# Fitting a helical minibinder to an oxidoreductase surface

The surface this binder covers is a patchwork of loops and helices, with charged side chains among oily ones. It belongs to an NADP-dependent oxidoreductase domain-containing protein, and the binder is a helical miniprotein of 87 residues. All complexes here are computer models, so structures and binding outcomes alike are predicted, not measured.

Target sequence: MRGMTKPSRPPKPRPVTYRPADDRYDRMVYRRCGKSGVKLPAISLGLWHNFGGDTPHELKRDLCRTAFDHGITHFDLANNYGPPPGSAETAFGEILKTDFAGYRDELMISSKAGYDMWPGPYGEWGSRKYLVASCDQSLKRMGLDYVDIFYSHRFDPDTPLEETMGALDYIVRSGRALYAGISSYNSQRTKEAVAILKELGTPCLIHQPSYNMLNRWVEHDGLLDTLDDLGIGSIAFTPLAQGILTKKYLGGIPEGSRATQGKSLLDGMINERSLASVRALNDMAEARGQTLAQMALAWVLRGGRVTTALIGASKVSQIEDCAGAVANLEFTDDELAEIDRIASEEDINLWAKSSETD

Starting binder: SDDEERDERLWEAQRRKLKKVVEDMREGRGMNRSRVGYELSKIQEEAIEANNLRLTMFFAFLLELAMFLDFPDFQEMLEILFDHFFG

Computed backbone of the complex, before any changes:
């Protein structure tokens, strides 16, 4: 029955190996990280909750491939990214071994420890035990001999800062990481941490704070000035750009009666004035030839102070859109003043509350 | 109207999903920081697809809090908001 069906030649196997776009470096802007020798792409990809074990591996592959094809060479992870915790690093390790095989030296890969990762007293915060154990676990999950940057993910008020920075120094000196980073330290704690690392001879490359046009705590704290003075770069985590600042929302907002169950609190937190402010920001983006997401990223990157903006993505089109932000990073003084007026915390109070925590 | 009914169905679906997140947090059923972030992001995607800006912004706020607060403090805040928002 089988052996004499009309033979078609077997299709030639398609290449199973991903090959990065030849023009991947042509459009991305690369910015010096503080006063270091390192340049980072203006847009970096964070592998937070969309890269865990519950997300199809083929989507994670497509997101990483698209990022690298657009010149996004910086992939930012943390020990607890998933779910489950660790699964984002495991998935990225598979991508490194397959799609990115042979490209390790073209990549900047970072990870972090500081938040809850495993049970018991050694699974969070900033002790030497936690940081070193977690760094070893991260390297194993990703199949790496080193990461480019290892972060203290949050300030630990109960661990002597010398211990936390000493752990970062050991991680660098042992070859587990090339550079140290810190995340969400305020200006004063940043000065103290960097002074300790400098005394130890370990390069502090970068600080990762939250920052966007709706959450400007780093300006009020003086952190940006401190980073400039210390010659340290920054990577701005901008979660609001992922879900709020896309054109899609503005065409479909229902009018009127939103007073169903629980609506009075929602209406107070996100009132019609706040919605009108978001629409006005979108109108400015359109006048600039941008999506709102692109304008939000460009705003963070304005003036050369922030080294790179960190995005997340659940769709390839989001990476393509965000990478396109680099086509226009300039603002007029009038544009900046109008953004300040629209995005003031009096008009969008919800985001100011997120920045008030110690 | 059809728009009002769609918005009401969205409210009901999102309330149910958020309630399950809160209940799983209270009972310690594997609702750690990364799981909470994932579950809230999936709820937000429904609001995004439905073009409901107010709910999209609300879940963006919750995701930011989940990222930056100590988890017990975030749990307490979410329970307070849930009681006022969807109660």

Every swap is in the binder, and each mutant is made from, and compared with, the best design so far.

## Helices 1, 2 and 3 against the target

Can I order Glu4Arg with Arg35Met without worrying about losing binding? No, predicted binding drops sharply, and the mutant cannot be placed reliably on the target. Arg35, in helix 2, forms a salt bridge with target Asp54 and rests against Pro83, while Glu4, in helix 1, has no lasting contact. Losing the bridge to an uncharged methionine is a plausible cause, though neither swap is tested alone.

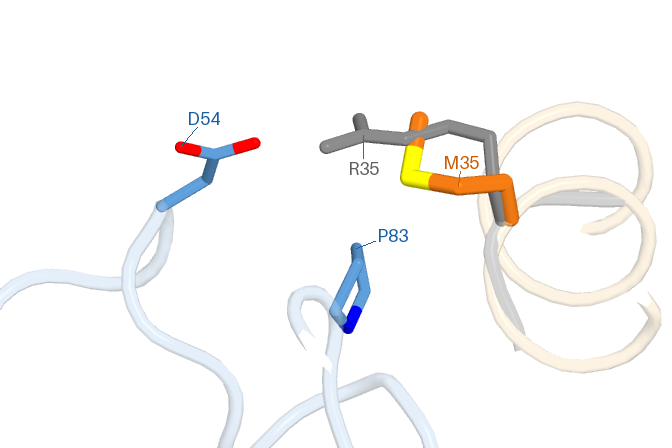
Arg35Met beside target Asp54 and Pro83, with the old side chain gray, the new one orange and target residues blue. Dashes in these pictures mark polar contacts in a single prediction; only those that persist from model to model count as bonds in the text.

Should Phe61Ile go into the affinity-maturation round? It is optional here, as predicted binding seems unaffected, and it is not kept. Phe61, in helix 3, lies against target Met269, Leu350 and Trp351, whereas the smaller isoleucine only grazes target Ile270. The contacts do not explain why this loss is tolerated.

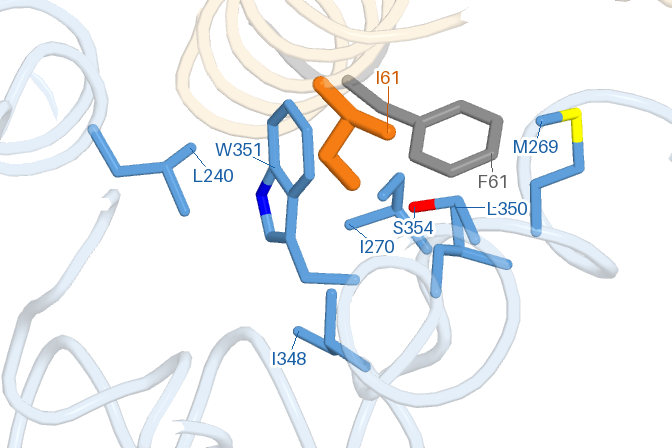
Phe61Ile with target Met269, Ile270, Leu350 and Trp351.

May I ask whether Ser34Thr, Leu65Asn and Leu69Phe together reduce the binder's hold? No, the modelled hold is about the same, and the starting design stays. Thr34, in helix 2, keeps serine's contacts with target Gly82 and Pro83, adding Tyr81 and a hydrogen bond to the Asn80 backbone. Asn65, in helix 3, loses target Ser354, and loop residue Phe69 trades target Thr357 for glancing contacts. Gains and losses may cancel.

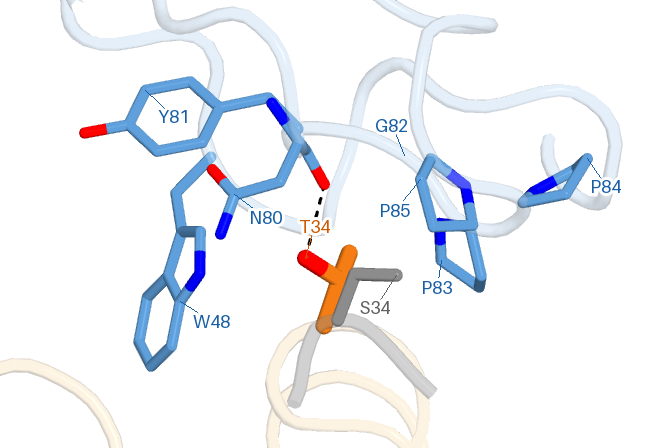
Ser34Thr with target Asn80, Tyr81, Gly82 and Pro83.

Does Ile48Val weaken binding? No, predicted binding looks unaffected, and the swap is set aside. This helix 2 side chain only brushes target Gly243 before, and Gly243 and Tyr249 after, so trimming a carbon probably sacrifices little.

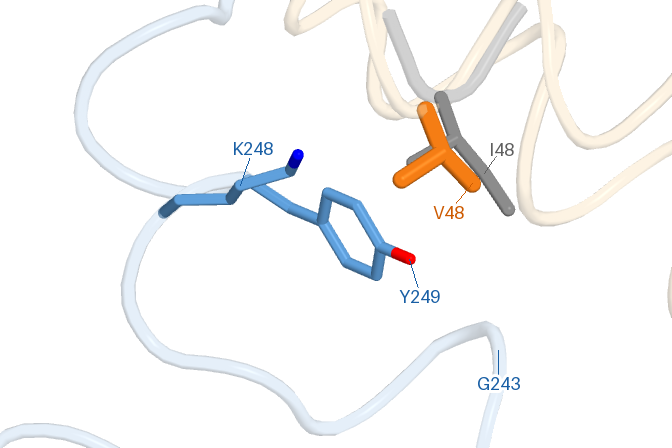
Ile48Val with target Gly243, Lys248 and Tyr249.

Could Gln44Asn with Arg54Glu cost the binder some grip? No, the predicted grip tightens, and this becomes the best design so far. In helix 2, Gln44 hardly reaches target Gly243, but the shorter Asn44 hydrogen-bonds to the backbone of target Gln242. In helix 3, Arg54 forms salt bridges with target Asp267 and Glu272. Glu54 gives these up, hydrogen-bonds to the target's Leu265 backbone and lies against Leu265 and Ile270.

The binder also shifts, bringing its Glu8 and Trp11 onto target Arg258. The gain may come from this new seating, and neither swap can take sole credit.

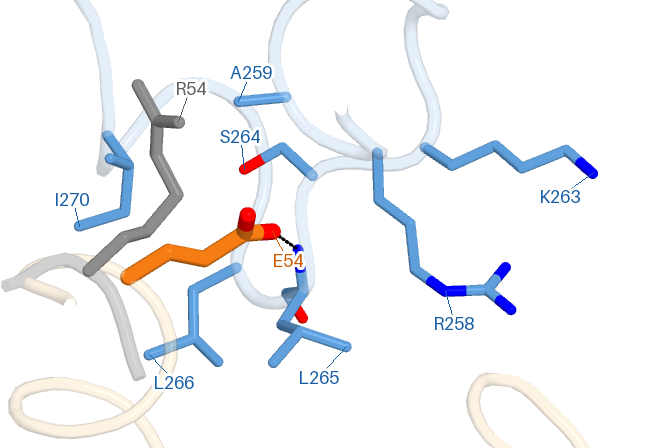
Arg54Glu with target Arg258, Leu265, Leu266 and Ile270.

## Around target Phe237 and Arg258

Suppose Glu4Asp, Trp11Arg and Phe68Glu are introduced: what happens to binding? Little change is predicted, and they are not kept. In helix 1, positions 4 and 11 let go of target Gly256 and Arg258. In helix 3, Phe68 meets the ring of target Phe237, whereas charged Glu68 merely skims target Tyr115. The binder shifts, and new contacts, including its Met57 with target Val278 and its Phe58 with target Ile270, may compensate.

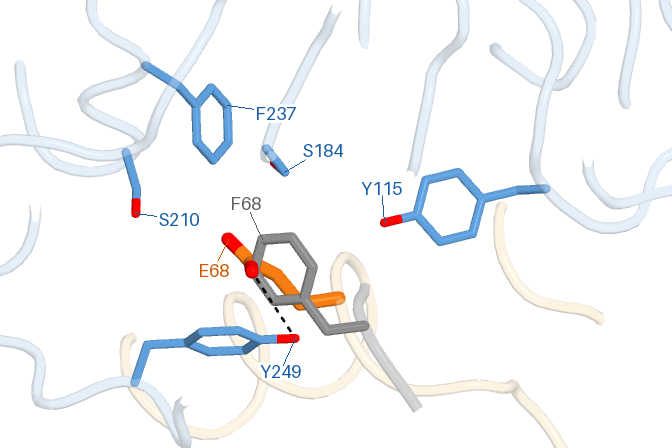
Phe68Glu with target Tyr115, Ser210 and Phe237.

Can I order Met67Gln without fear of losing binding? Yes, binding is expected to hold steady, though the design keeps methionine. Met67, in helix 3, touches target Trp48, Phe237 and Thr238. Glutamine, similar in length but polar, retains only Trp48, which suggests the other contacts contribute little.

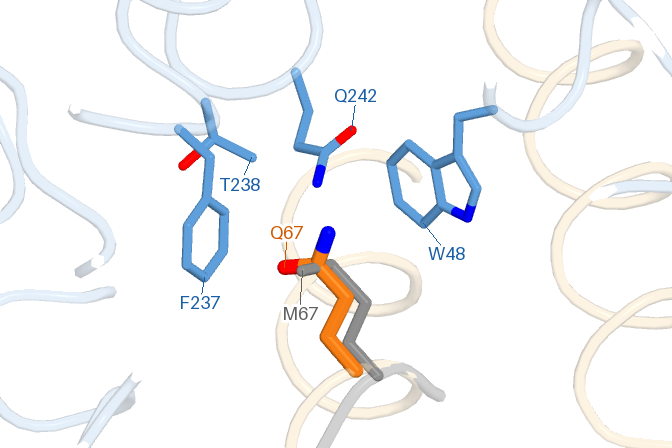
Met67Gln with target Trp48, Phe237 and Thr238.

## Polar contacts along helix 2

Should Glu49Leu join the affinity-maturation round? No, it severely undermines predicted binding. Glu49 forms salt bridges with target Lys247 and Lys315, while leucine cannot pair with either and just grazes target Lys248. Binder Glu8 and Glu54 also lose target Arg258 and Leu265, respectively. This lysine-rich patch appears to favor a negative charge.

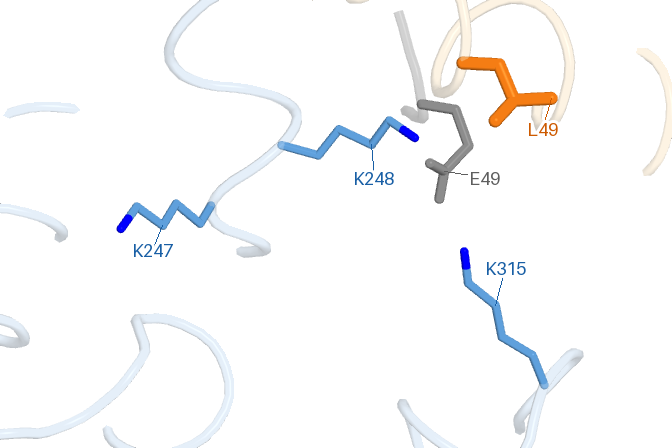
Glu49Leu with target Lys247, Lys248 and Lys315.

If you don't mind my asking, do Ser41Val and Lys42Gln reduce the binder's hold? Yes, the modelled hold is greatly reduced. Ser41 hydrogen-bonds to target His49, and valine keeps the contact but has no hydroxyl for the bond. Position 42 only brushes target Asn50 either way. The binder shifts, and its Glu54 leaves target Leu265 and Ile270. The missing hydroxyl is a likely cause, although removing lysine's charge may also matter.

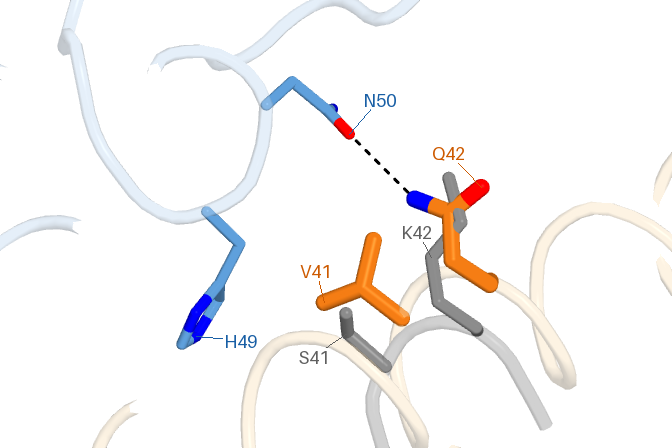
Ser41Val and Lys42Gln with target His49 and Asn50.

Do Arg35Trp, Tyr38Trp and Asn51Asp weaken binding? Yes, they are predicted to. Trp35 lies against target Asp54 and Pro83 but cannot make arginine's salt bridge. Trp38 keeps tyrosine's contacts with target His49 and Pro83 but loses Asp54. Loop position 51 stays at the fringe of target Lys247 and Tyr249. The result again suggests that the Arg35 bridge matters, without isolating it, and the best design so far is unchanged.

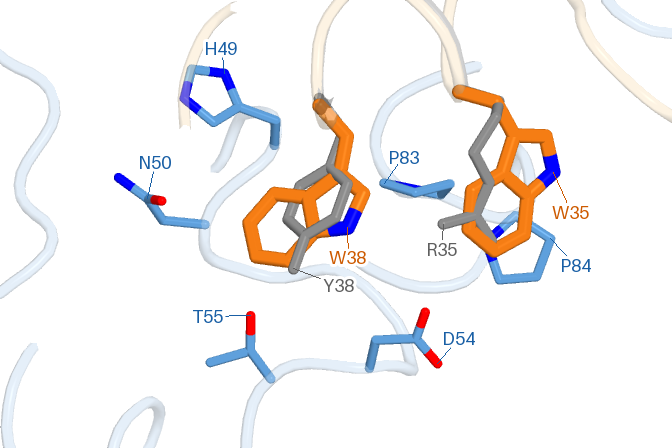
Tyr38Trp and Arg35Trp with target His49, Asp54 and Pro83.

## The target loops bearing Leu265 and Gln242

Could His84Glu cost the binder some of its grip? No, the computed grip tightens, and the swap is carried forward. His84, in helix 4, has no stable contact at this stage. Glu84 nestles against target Leu265, hydrogen-bonds to that residue's backbone, and bonds through its own backbone to target Lys263. Binder Glu54 meanwhile moves to target Arg258 and Ala259. Glutamate accepts hydrogen bonds well, which may help anchor this loop.

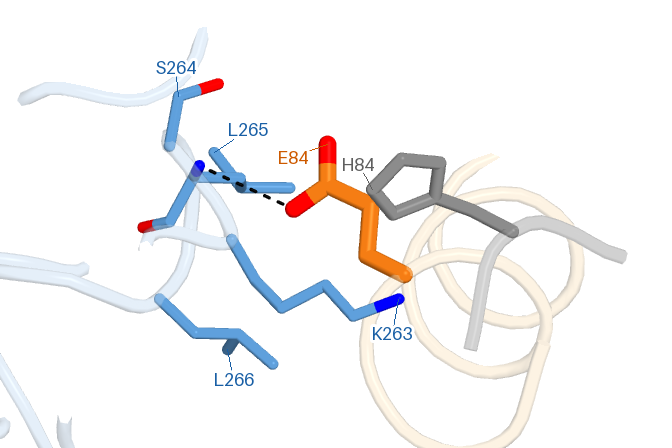
His84Glu with target Lys263, Ser264, Leu265 and Leu266.

Suppose Trp11Phe, Thr56Val and Glu64Asp go in together: what happens to binding? It is predicted to improve, and all three are kept. Phe11 rests on target Arg258 as tryptophan does. In helix 3, Val56 stays against target Ile244, with a methyl replacing threonine's hydroxyl, which may suit that oily neighbor. The shorter Asp64 keeps glutamate's hydrogen bond to target Gln242 but releases Trp351, which binder Phe61 now touches. The gain comes despite binder Glu49 losing its bridge to target Lys247, and cannot be assigned to one swap.

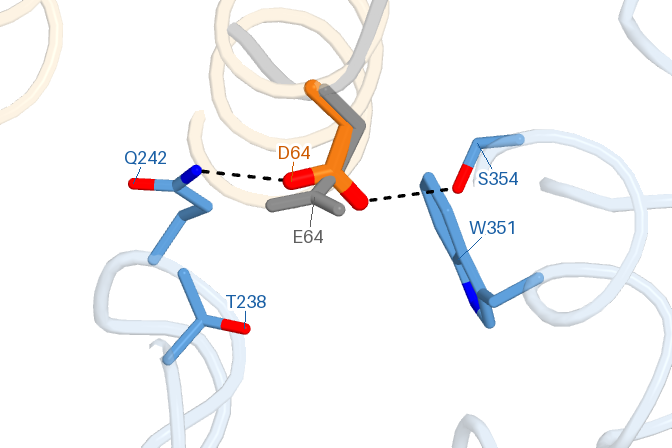
Glu64Asp with target Gln242, Trp351 and Ser354.

## Aromatic side chains of helices 2 and 3

Can I order Tyr38Phe, Phe61Ile and Phe68His without worrying about binding? No, predicted binding falls steeply, and the mutant is dropped. Phe38 keeps target Asp54 and Pro83 but loses His49. Ile61 exchanges target Leu266 and Trp351 for Leu265 and Ile270, retaining Met269. His68 leaves target Phe237 and Ser354 for Thr246. The binder shifts, and its Asn44 loses the bond to target Gln242. This mutant alone cannot show which change matters most.

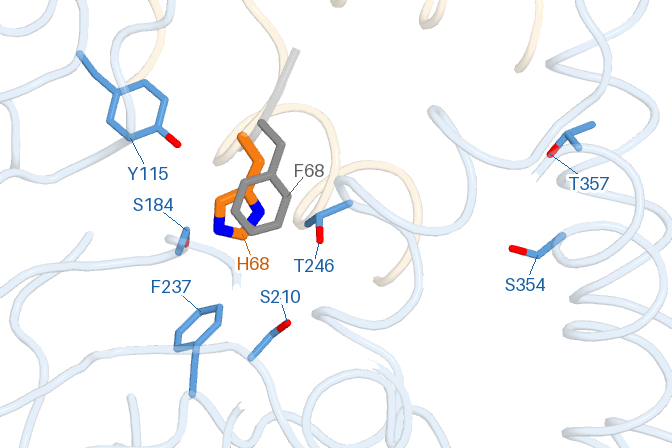
Phe68His with target Phe237, Thr246 and Ser354.

Should Phe61Ile alone go into affinity maturation of the best design so far? No, it badly undermines predicted binding. The Phe61 ring spans target Leu266, Met269 and Trp351, while isoleucine reaches Met269 and Ile270. Binder Asn44 and Ile48 also lose their hold on target Gln242 and Gly243.

This swap could therefore account for the preceding drop. Yet it is neutral in the starting design, where it also loses target Trp351, so the ring's value appears to depend on the surrounding sequence and seating.

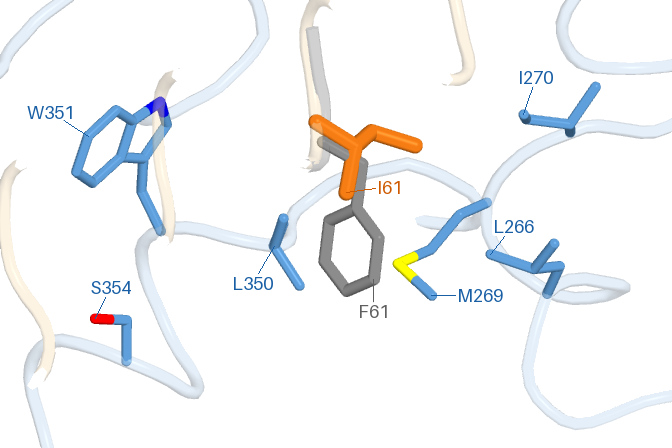
Phe61Ile with target Leu266, Met269, Ile270 and Trp351.

## The whole interface

The best design overall carries Trp11Phe, Gln44Asn, Arg54Glu, Thr56Val, Glu64Asp and His84Glu. It is predicted to bind far better than the start, with a confidently modelled interface.

Final binder: SDDEERDERLFEAQRRKLKKVVEDMREGRGMNRSRVGYELSKINEEAIEANNLELVMFFAFLLDLAMFLDFPDFQEMLEILFDEFFG

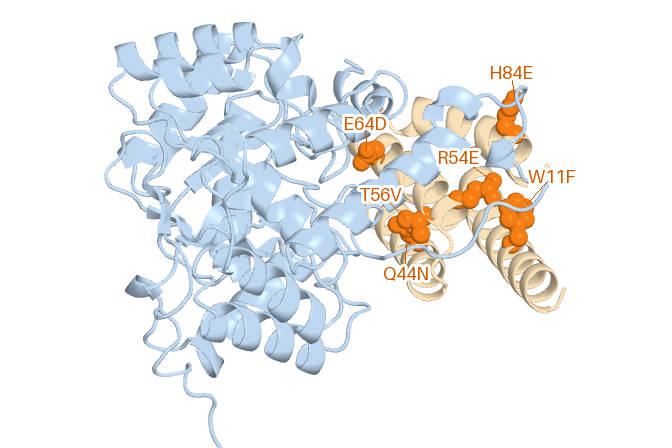
The final complex, with the target pale blue, the binder pale orange and side chains that differ from the start as orange spheres.

The predictions favor a binder with an oily helix 3 face supported by well-placed polar groups. Single swaps give the clearest evidence: glutamate at 49 for target Lys315, glutamate at 84 beside target Leu265 and, in this final setting, phenylalanine at 61 against target Leu266, Met269 and Trp351.

Grouped swaps suggest keeping Arg35 for target Asp54, Tyr38 and the Ser41 hydroxyl for target His49, and short polar Asn44 and Asp64 for target Gln242. They also support Phe11 and Glu54 beside target Arg258, and Val56 against target Ile244. Binder Leu53, Met57 and Phe58 extend the oily face but are untested, while positions 34, 48, 67 and 68 tolerate some change in earlier designs.

The predictions argue against replacing the charges or hydroxyl at 35, 41 and 49 with oily side chains, and against assuming that a swap tolerated in one design stays harmless after the binder shifts.